# Antibody mutations at the surface of GroES

The target was the co-chaperonin GroES from Alphaproteobacteria: MADIKFRPLHDRVVVRRVESEAKTAGGIIIPDTAKEKPQEGEVVAAGAGARDEAGKLVPLDVKAGDRVLFGKWSGTEVKIGGEDLLIMKESDILGIVG

The starting antibody Fv, with each chain numbered sequentially, was: VH: EVQLVESGAEVKKPGSSVKVSCKASGYNFNAYMMHWVRQAPGQGLEWMGGIITLYRKAYYAQKFQGRVTITADESTSTAYMELSSLRSEDTAVYYCARMDLDKPWALDVWGQGTTVTVSS VL: QSALTQPASVSGSLGQSVTISCTGTSSDVGGLAHVSWYQQHPGKAPNLMIYETDRPSGVSNRFSGSKSGNTASLTISGLQAEDEADYYCSSPGRKLRLVFGGGTKLTVL

Predicted complex (target, then binder):
């Protein structure tokens, strides 16, 4: 596995955009250019989490390899190792789909 | 034009189940998430769970895990919330509400609410 | 589970301004990411008034939202009688759940 040179802090997550595999109930693939289609990505790296009131580390519920949904305007675009990726907060993630 | 219309009021006995429907119209059902929020008399809003309608993937508040089932039927643009093993403290108004994916975690359209009364 | 703390009640006179606070009590609410505000009149469903600092179409410009540190605020200027209602804040909690504050009853004097 290639080593990531960027490690997100706390509640931050690095996400790679991917094409949706979702289909309607009739089996029609919703195009990625549809205005009302949610954005999807693969988690590349996840922060260690945040500490609770007792000082215990509470890790994020997302992990590298998870397929996630997020809003069209979520995250900040960055280039890491020549690849266009997104950095977002865990709270920007709307669901884990795979 | 966007509407969420919920099913009618229910009176239930303890130990039974209730299934509330929420019919959506005026928008693309698969492009939004649907959430369920309840409100006991004189109390605040309590999130129960939600569903990614396109994937039929539901998520639940820990308090309701094991008692609540949230589903969606794309062909009728209808979401459902079923709560089992009812107790008197489940007496509440149950709302469906949609979340616009461009306004994360904001519930921009609400159903009118379904009153569920649990009494012996 | 973390909680969002709101005052139980606030009051203000007609024409004045009032601010309702919403404070995150732990990291479980993600530093108050994506705070929304809802108005609820008796017997009615809640109505979205503010998402983050933005106002949905049709909501009076007397309503504004702000955030400083771990506290979000709803400010209502030019108070009118119809502003008397319950107000709730919300924020995502630990992943994939939505947290509501306990609610604030606004009384217009």
């Amino acid at each position: 596995m290639a080593d990531i040179k960027f490690r997100p802090l706390h509640d931050r997550v690095v996400v790679r955009r991917v094409e949706s595999e979702a289909k309607t109930a009739g089996g029609i693939i919703i195009p990625d250019t549809a205005k009302e289609k949610p954005q999807e990505g693969e988690v590349v790296a996840a922060g260690a989490g945040a500490r609770d009131e007792a000082g215990k580390l509470v890790p994020l519920d997302v992990k590298a390899g998870d397929r996630v949904l997020f809003g069209k305007w979520s995250g900040t675009e960055v280039k890491i190792g020549g690849e266009d990726l997104l950095i977002m907060k865990e709270s920007d993630i709307l669901g884990i789909v795979g | 034009e966007v509407q969420l219309v919920e099913s009618g009021a229910e009176v239930k006995k303890p130990g039974s189940s209730v299934k509330v429907s929420c019919k959506a119209s005026g928008y693309n059902f698969n492009a939004y998430m649907m959430h369920w929020v309840r409100q006991a008399p004189g109390q605040g809003l309590e999130w129960m769970g939600g569903i990614i309608t396109l994937y039929r993937k539901a998520y639940y508040a820990q308090k309701f895990q094991g008692r609540v089932t949230i589903t969606a039927d794309e062909s009728t643009s209808t979401a459902y919330m079923e709560l089992s093993s009812l107790r008197s403290e489940d007496t509440a108004v149950y709302y469906c509400a949609r979340m616009d994916l461009d306004k994360p975690w904001a519930l921009d359209v609400w159903g009118q609410g379904t009153t569920v009364t649990v009494s012996s | 589970q973390s909680a969002l703390t709101q005052p139980a009640s606030v009051s203000g006179s007609l024409g004045q301004s009032v601010t309702i606070s919403c404070t995150g009590t732990s990291s479980d609410v993600g530093g108050l990411a994506h705070v929304s505000w809802y108005q609820q009149h008796p017997g009615k469903a809640p109505n979205l008034m503010i998402y983050e600092t933005d106002r949905p179409s049709g909501v009076s410009n007397r309503f504004s939202g702000s955030k400083s540190g771990n506290t979000a605020s709803l400010t209502i200027s030019g108070l009118q009688a119809e502003d008397e209602a319950d107000y709730y804040c919300s924020s995502p909690g630990r992943k994939l759940r939505l947290v509501f504050g306990g609610g604030t009853k606004l009384t217009v004097l």

All structures and changes in binding described here were predictions, not measurements.

## CDR-H3, CDR-L1 and CDR-H2

Round 1 changed D to Q at heavy-chain position 102, in CDR-H3, and was predicted to leave stability about the same. The aspartate had only grazed target K72 and W73, whereas glutamine lay against G71 and K72 and hydrogen-bonded to the K72 backbone. These extra contacts brought no clear benefit, so the starting design remained the running best.

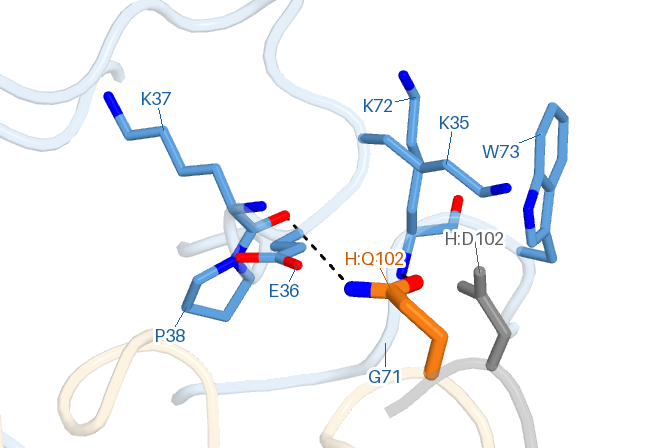
Heavy-chain D to Q at position 102, with the old side chain gray, the new one orange and target residues, including G71, K72 and W73, blue. Each close-up shows one of several predicted models, with close polar atoms joined by dashes; the text goes by what most predictions agree on, which may be fewer bonds.

In round 2, H to T at light-chain position 34 was predicted to destabilize the complex and was dropped. This CDR-L1 histidine had rested on target S91 and hydrogen-bonded to D92, both in a short helix. The mutant could not be placed reliably, but threonine was probably too short to reach the same partners.

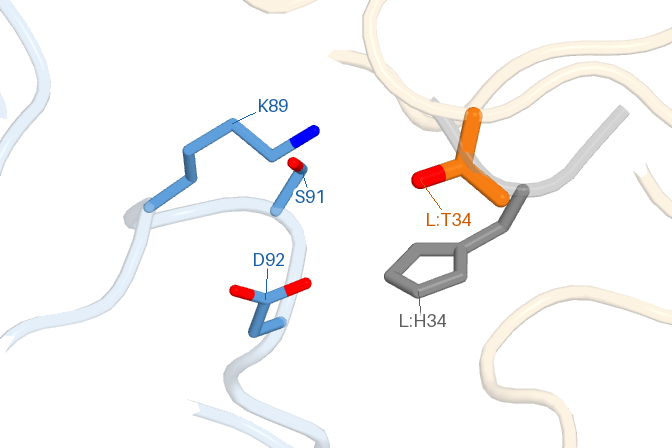
Light-chain H to T at position 34, near target K89, S91 and D92.

Round 3, P to A at heavy-chain position 104, made little difference to predicted stability and was not kept. Proline had skimmed target S74 and L94, and alanine skimmed only L94, suggesting that this part of CDR-H3 did not depend on the proline ring.

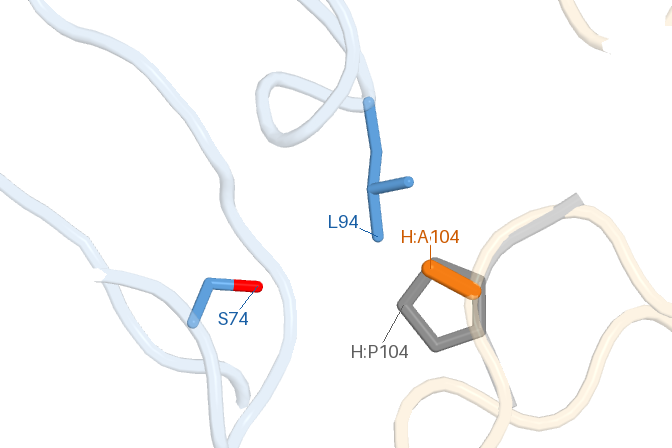
Heavy-chain P to A at position 104, with target S74 and L94.

Predicted stability also held steady in round 4, with K to I at heavy-chain position 57 in CDR-H2. Lysine's faint contact with target I96 gave way to isoleucine packing against V97. The hydrophobic pairing was chemically reasonable, but the running best stayed unchanged.

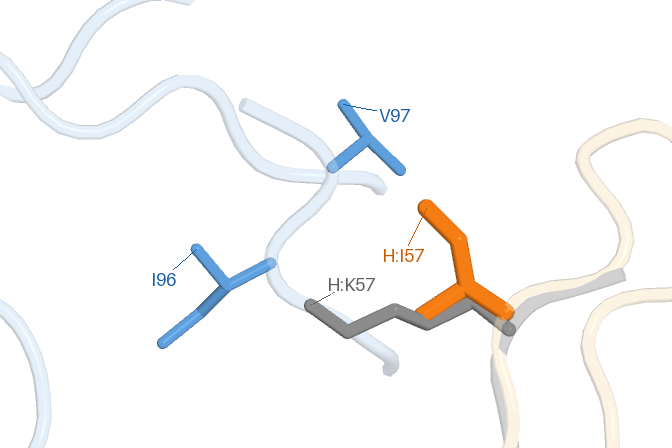
Heavy-chain K to I at position 57, beside target I96 and V97.

## Around the target's E90 to I96 segment

Round 5 combined W to F at heavy-chain position 105 with L to R at light-chain position 96, and the pair was predicted to destabilize the complex. The CDR-H3 tryptophan had covered target L94 and hydrogen-bonded to the S91 backbone, while the CDR-L3 leucine lay on target G95 and I96. Phenylalanine lacks tryptophan's hydrogen-bond donor, and arginine would bring charge to a nonpolar contact. With no dependable model of the mutant, either explanation remained possible, and both mutations were discarded.

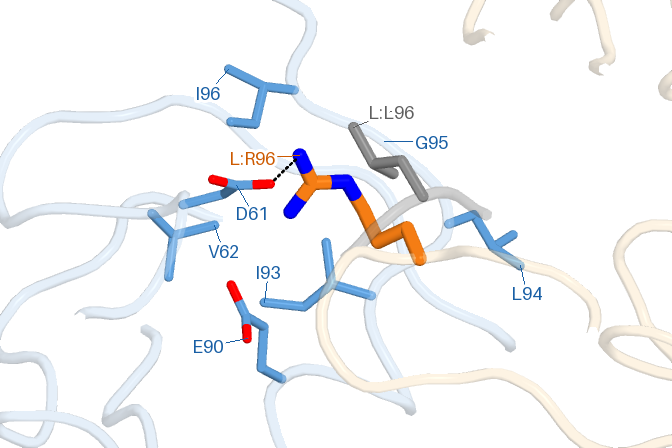
Light-chain L to R at position 96, with target residues including D61, G95 and I96.

In round 6, W to G at heavy-chain position 105 was predicted to destabilize the complex greatly, so tryptophan stayed. The mutant's position on GroES was uncertain. Removing the whole side chain presumably cost both the packing on target L94 and the bond to S91, and may have loosened the loop.

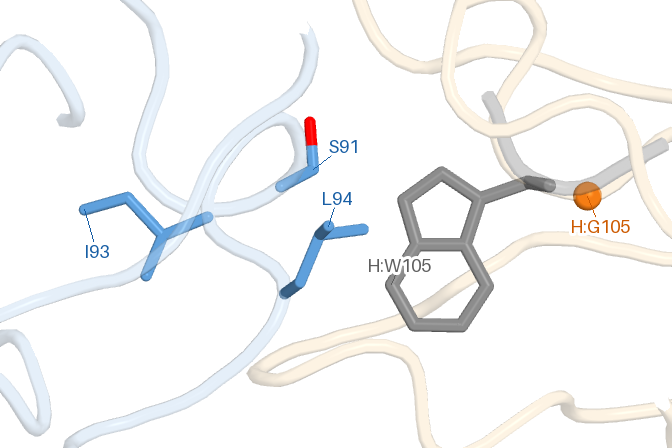
Heavy-chain W to G at position 105, with target S91, I93 and L94.

Round 7 introduced G to R at light-chain position 30, which was predicted to stabilize the complex. This CDR-L1 glycine had made no lasting contact. Arginine reached the target helix, packed against E90 and S91, and formed a salt bridge with E90 and a hydrogen bond to its backbone. Light-chain H34 also gained a bond to the target S91 backbone. Reaching the helix plausibly explained the gain, and this variant became the running best.

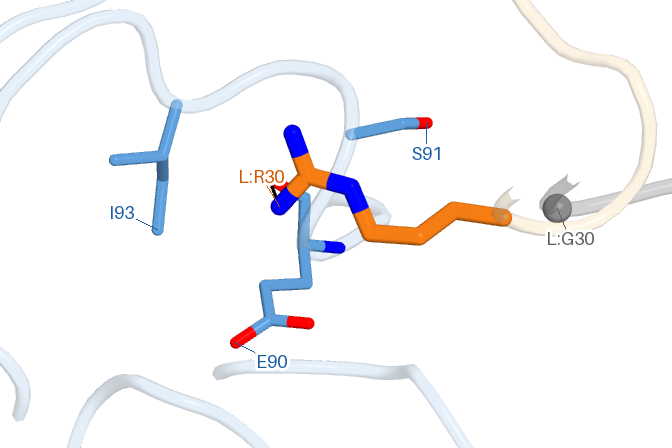
Light-chain G to R at position 30, near target E90, S91 and I93.

Round 8 paired M to L at heavy-chain position 33 with I to G at heavy-chain position 52, and was predicted to destabilize the complex severely. The CDR-H1 methionine had only brushed target L94, while the CDR-H2 isoleucine pressed on target L69. Glycine might have left a hole over that hydrophobic strand residue, but no trustworthy structure emerged and the two effects could not be separated. Neither mutation was kept.

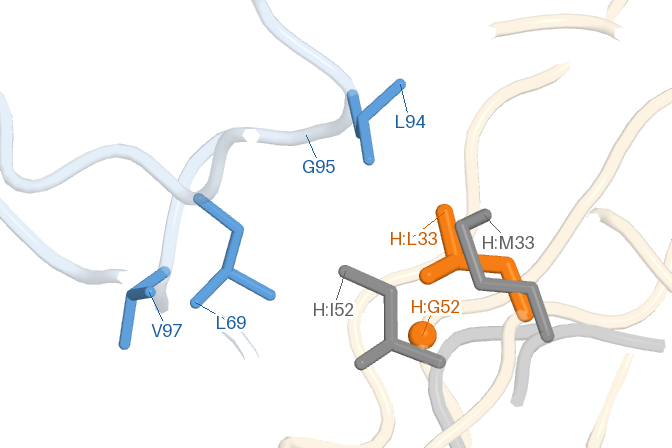
Heavy-chain M to L at position 33 and I to G at position 52, with target L69, L94, G95 and V97.

L to V at light-chain position 96, in round 9, was predicted to destabilize the complex strongly and was rejected. In the running best, leucine touched target I93, G95 and I96. The new contacts could not be established, but the shorter, beta-branched valine probably failed to span this patch, despite being hydrophobic too.

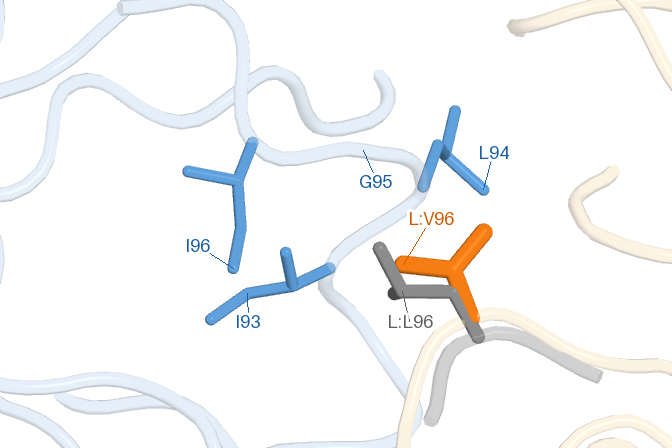
Light-chain L to V at position 96, beside target I93 through I96.

Round 10 changed M to L at heavy-chain position 99, in CDR-H3, and was predicted to stabilize the complex. Both residues packed against target L94, so the direct contacts did not explain the result, though the less flexible leucine may have fitted at a lower entropic cost. Elsewhere, heavy-chain Y55 gained a hydrogen bond to the target E21 backbone, while heavy-chain L101 and D102 lost contacts. Leucine joined light-chain R30 in the running best.

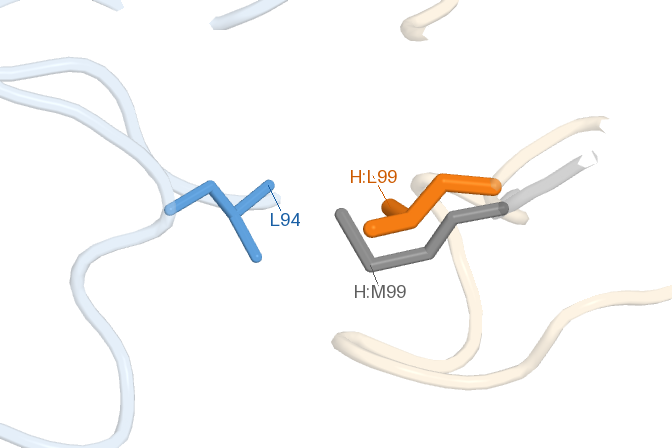
Heavy-chain M to L at position 99, with target L94.

## The target's loops and acidic residues

Round 11, N to T at heavy-chain position 28 in CDR-H1, was predicted neither to stabilize nor to destabilize the complex appreciably. A marginal contact with target E36 became a hydrogen bond from the threonine's backbone, an interaction that did not use the new side chain. The running best kept asparagine.

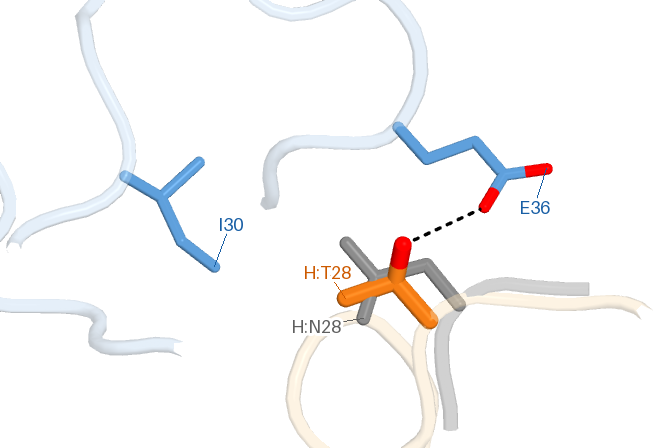
Heavy-chain N to T at position 28, near target I30 and E36.

With K to D at light-chain position 95, round 12 was predicted to destabilize the complex. The backbone of this CDR-L3 residue still hydrogen-bonded to target D61, but where lysine had lain against that acid, aspartate set a second negative charge close by. Repulsion was the likely cause, and lysine was retained.

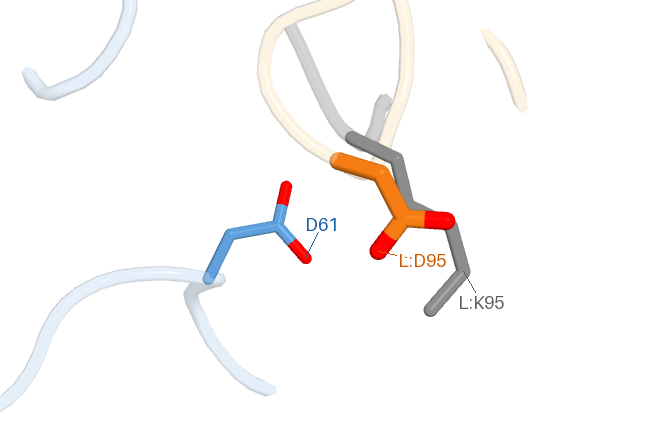
Light-chain K to D at position 95, beside target D61.

In round 13, P to K at heavy-chain position 104 left predicted stability essentially level. Unlike the loosely engaged proline, lysine hydrogen-bonded to target S74 and formed a salt bridge with D92. The cost of shedding water may have offset these bonds. Like alanine before it, lysine was tolerated but not carried forward.

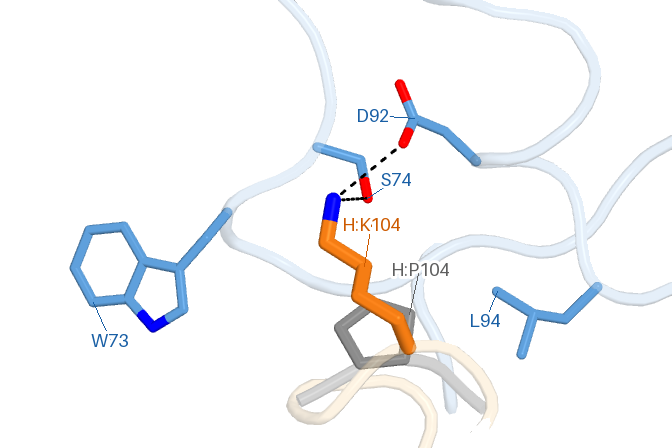
Heavy-chain P to K at position 104, with target W73, S74, D92 and L94.

Round 14 joined L to H at heavy-chain position 54 with R to W at light-chain position 94, a combination predicted to destabilize the complex. In CDR-H2, histidine lost leucine's contact with target A22. In CDR-L3, tryptophan kept the packing on target V58 and added A50, but gave up arginine's salt bridge with D61 and hydrogen bond to the P59 backbone. Losses at either site could have been responsible, and the pair was set aside.

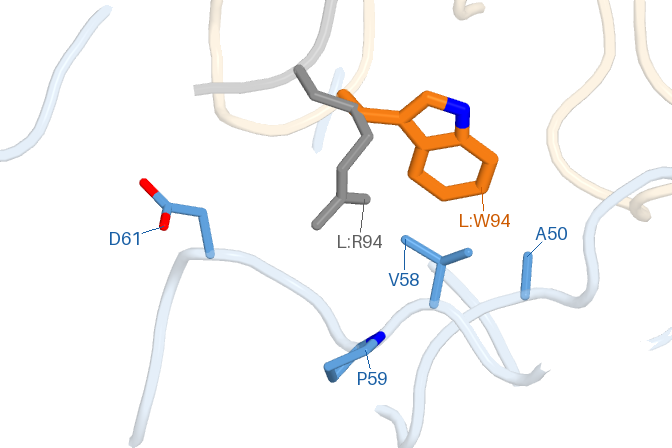
Light-chain R to W at position 94, with target A50, V58, P59 and D61.

## CDR-H1 and the light-chain loops

Y to A at heavy-chain position 27 and L to I at light-chain position 96, made together in round 15, were predicted to destabilize the complex and were not kept. Heavy-chain position 27 scarcely met target E36 with either residue. Isoleucine retained target G95 but lost I93 and I96. This fitted the valine result, suggesting that leucine's shape mattered, although removing the tyrosine could also have disturbed CDR-H1.

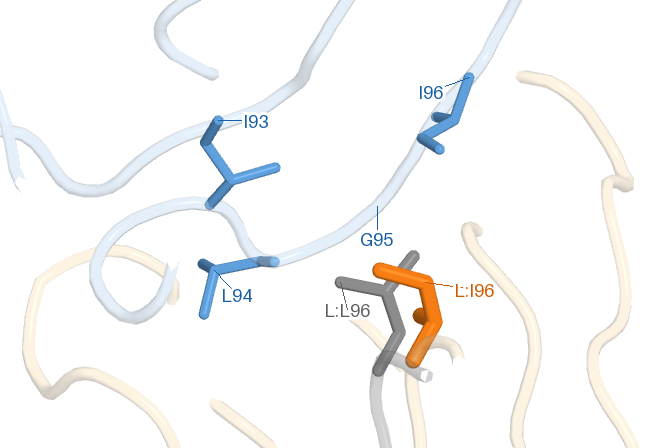
Light-chain L to I at position 96, beside target I93 through I96.

Round 16 changed M to F at heavy-chain position 33 and R to Y at light-chain position 30, which together were predicted to stabilize the complex. Methionine by then packed on target L94, and phenylalanine covered both L94 and L69. Arginine had kept only a faint contact with target E90, whereas tyrosine hydrogen-bonded to it and lay against E90 and S91. Either ring, or both, may have improved the fit, and both entered the running best.

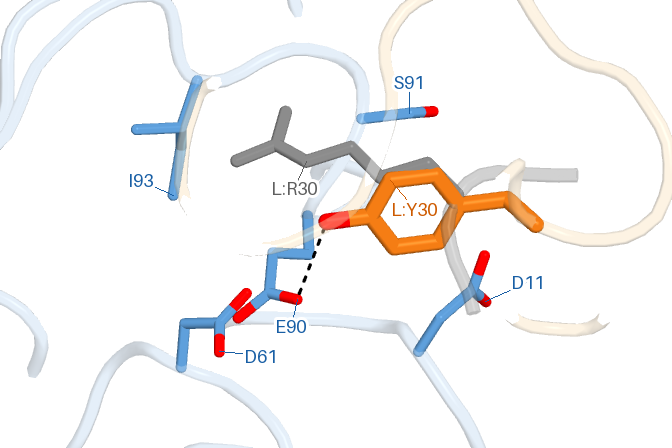
Light-chain R to Y at position 30, with target residues including E90, S91 and I93.

## The whole interface

The best design overall carried heavy-chain F33 and L99 and light-chain Y30: VH: EVQLVESGAEVKKPGSSVKVSCKASGYNFNAYFMHWVRQAPGQGLEWMGGIITLYRKAYYAQKFQGRVTITADESTSTAYMELSSLRSEDTAVYYCARLDLDKPWALDVWGQGTTVTVSS VL: QSALTQPASVSGSLGQSVTISCTGTSSDVYGLAHVSWYQQHPGKAPNLMIYETDRPSGVSNRFSGSKSGNTASLTISGLQAEDEADYYCSSPGRKLRLVFGGGTKLTVL

Its complex was predicted to be far more stable than the starting one, with moderate confidence in the modelled interface.

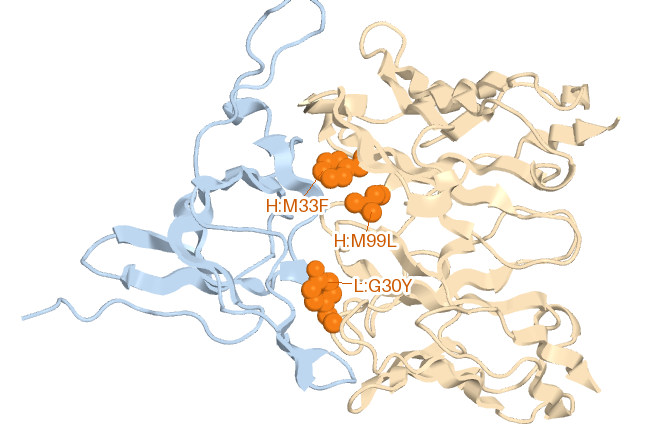
The final complex, with GroES pale blue, the antibody pale orange and side chains that differ from the start as orange spheres.

The predictions favored close hydrophobic cover over target L69 and L94 to I96. Heavy-chain W105 and light-chain L96 had the clearest support, and leucine was preferred to methionine at heavy-chain position 99. Heavy-chain F33 and I52 added to this cover, though those positions were changed only in pairs.

At the target helix from E90 to D92, the predictions favored side chains long enough to both pack and hydrogen-bond: histidine at light-chain position 34, and arginine or, in a paired change, tyrosine at light-chain position 30. Near target D61 they favored keeping basic residues, namely light-chain K95 and, less certainly, R94.

Added contacts at heavy-chain positions 28, 57, 102 and 104 brought no clear predicted gain. The changes to avoid were shrinking the central hydrophobic side chains or light-chain H34, replacing light-chain L96 with a beta-branched residue, and placing a negative charge beside target D61.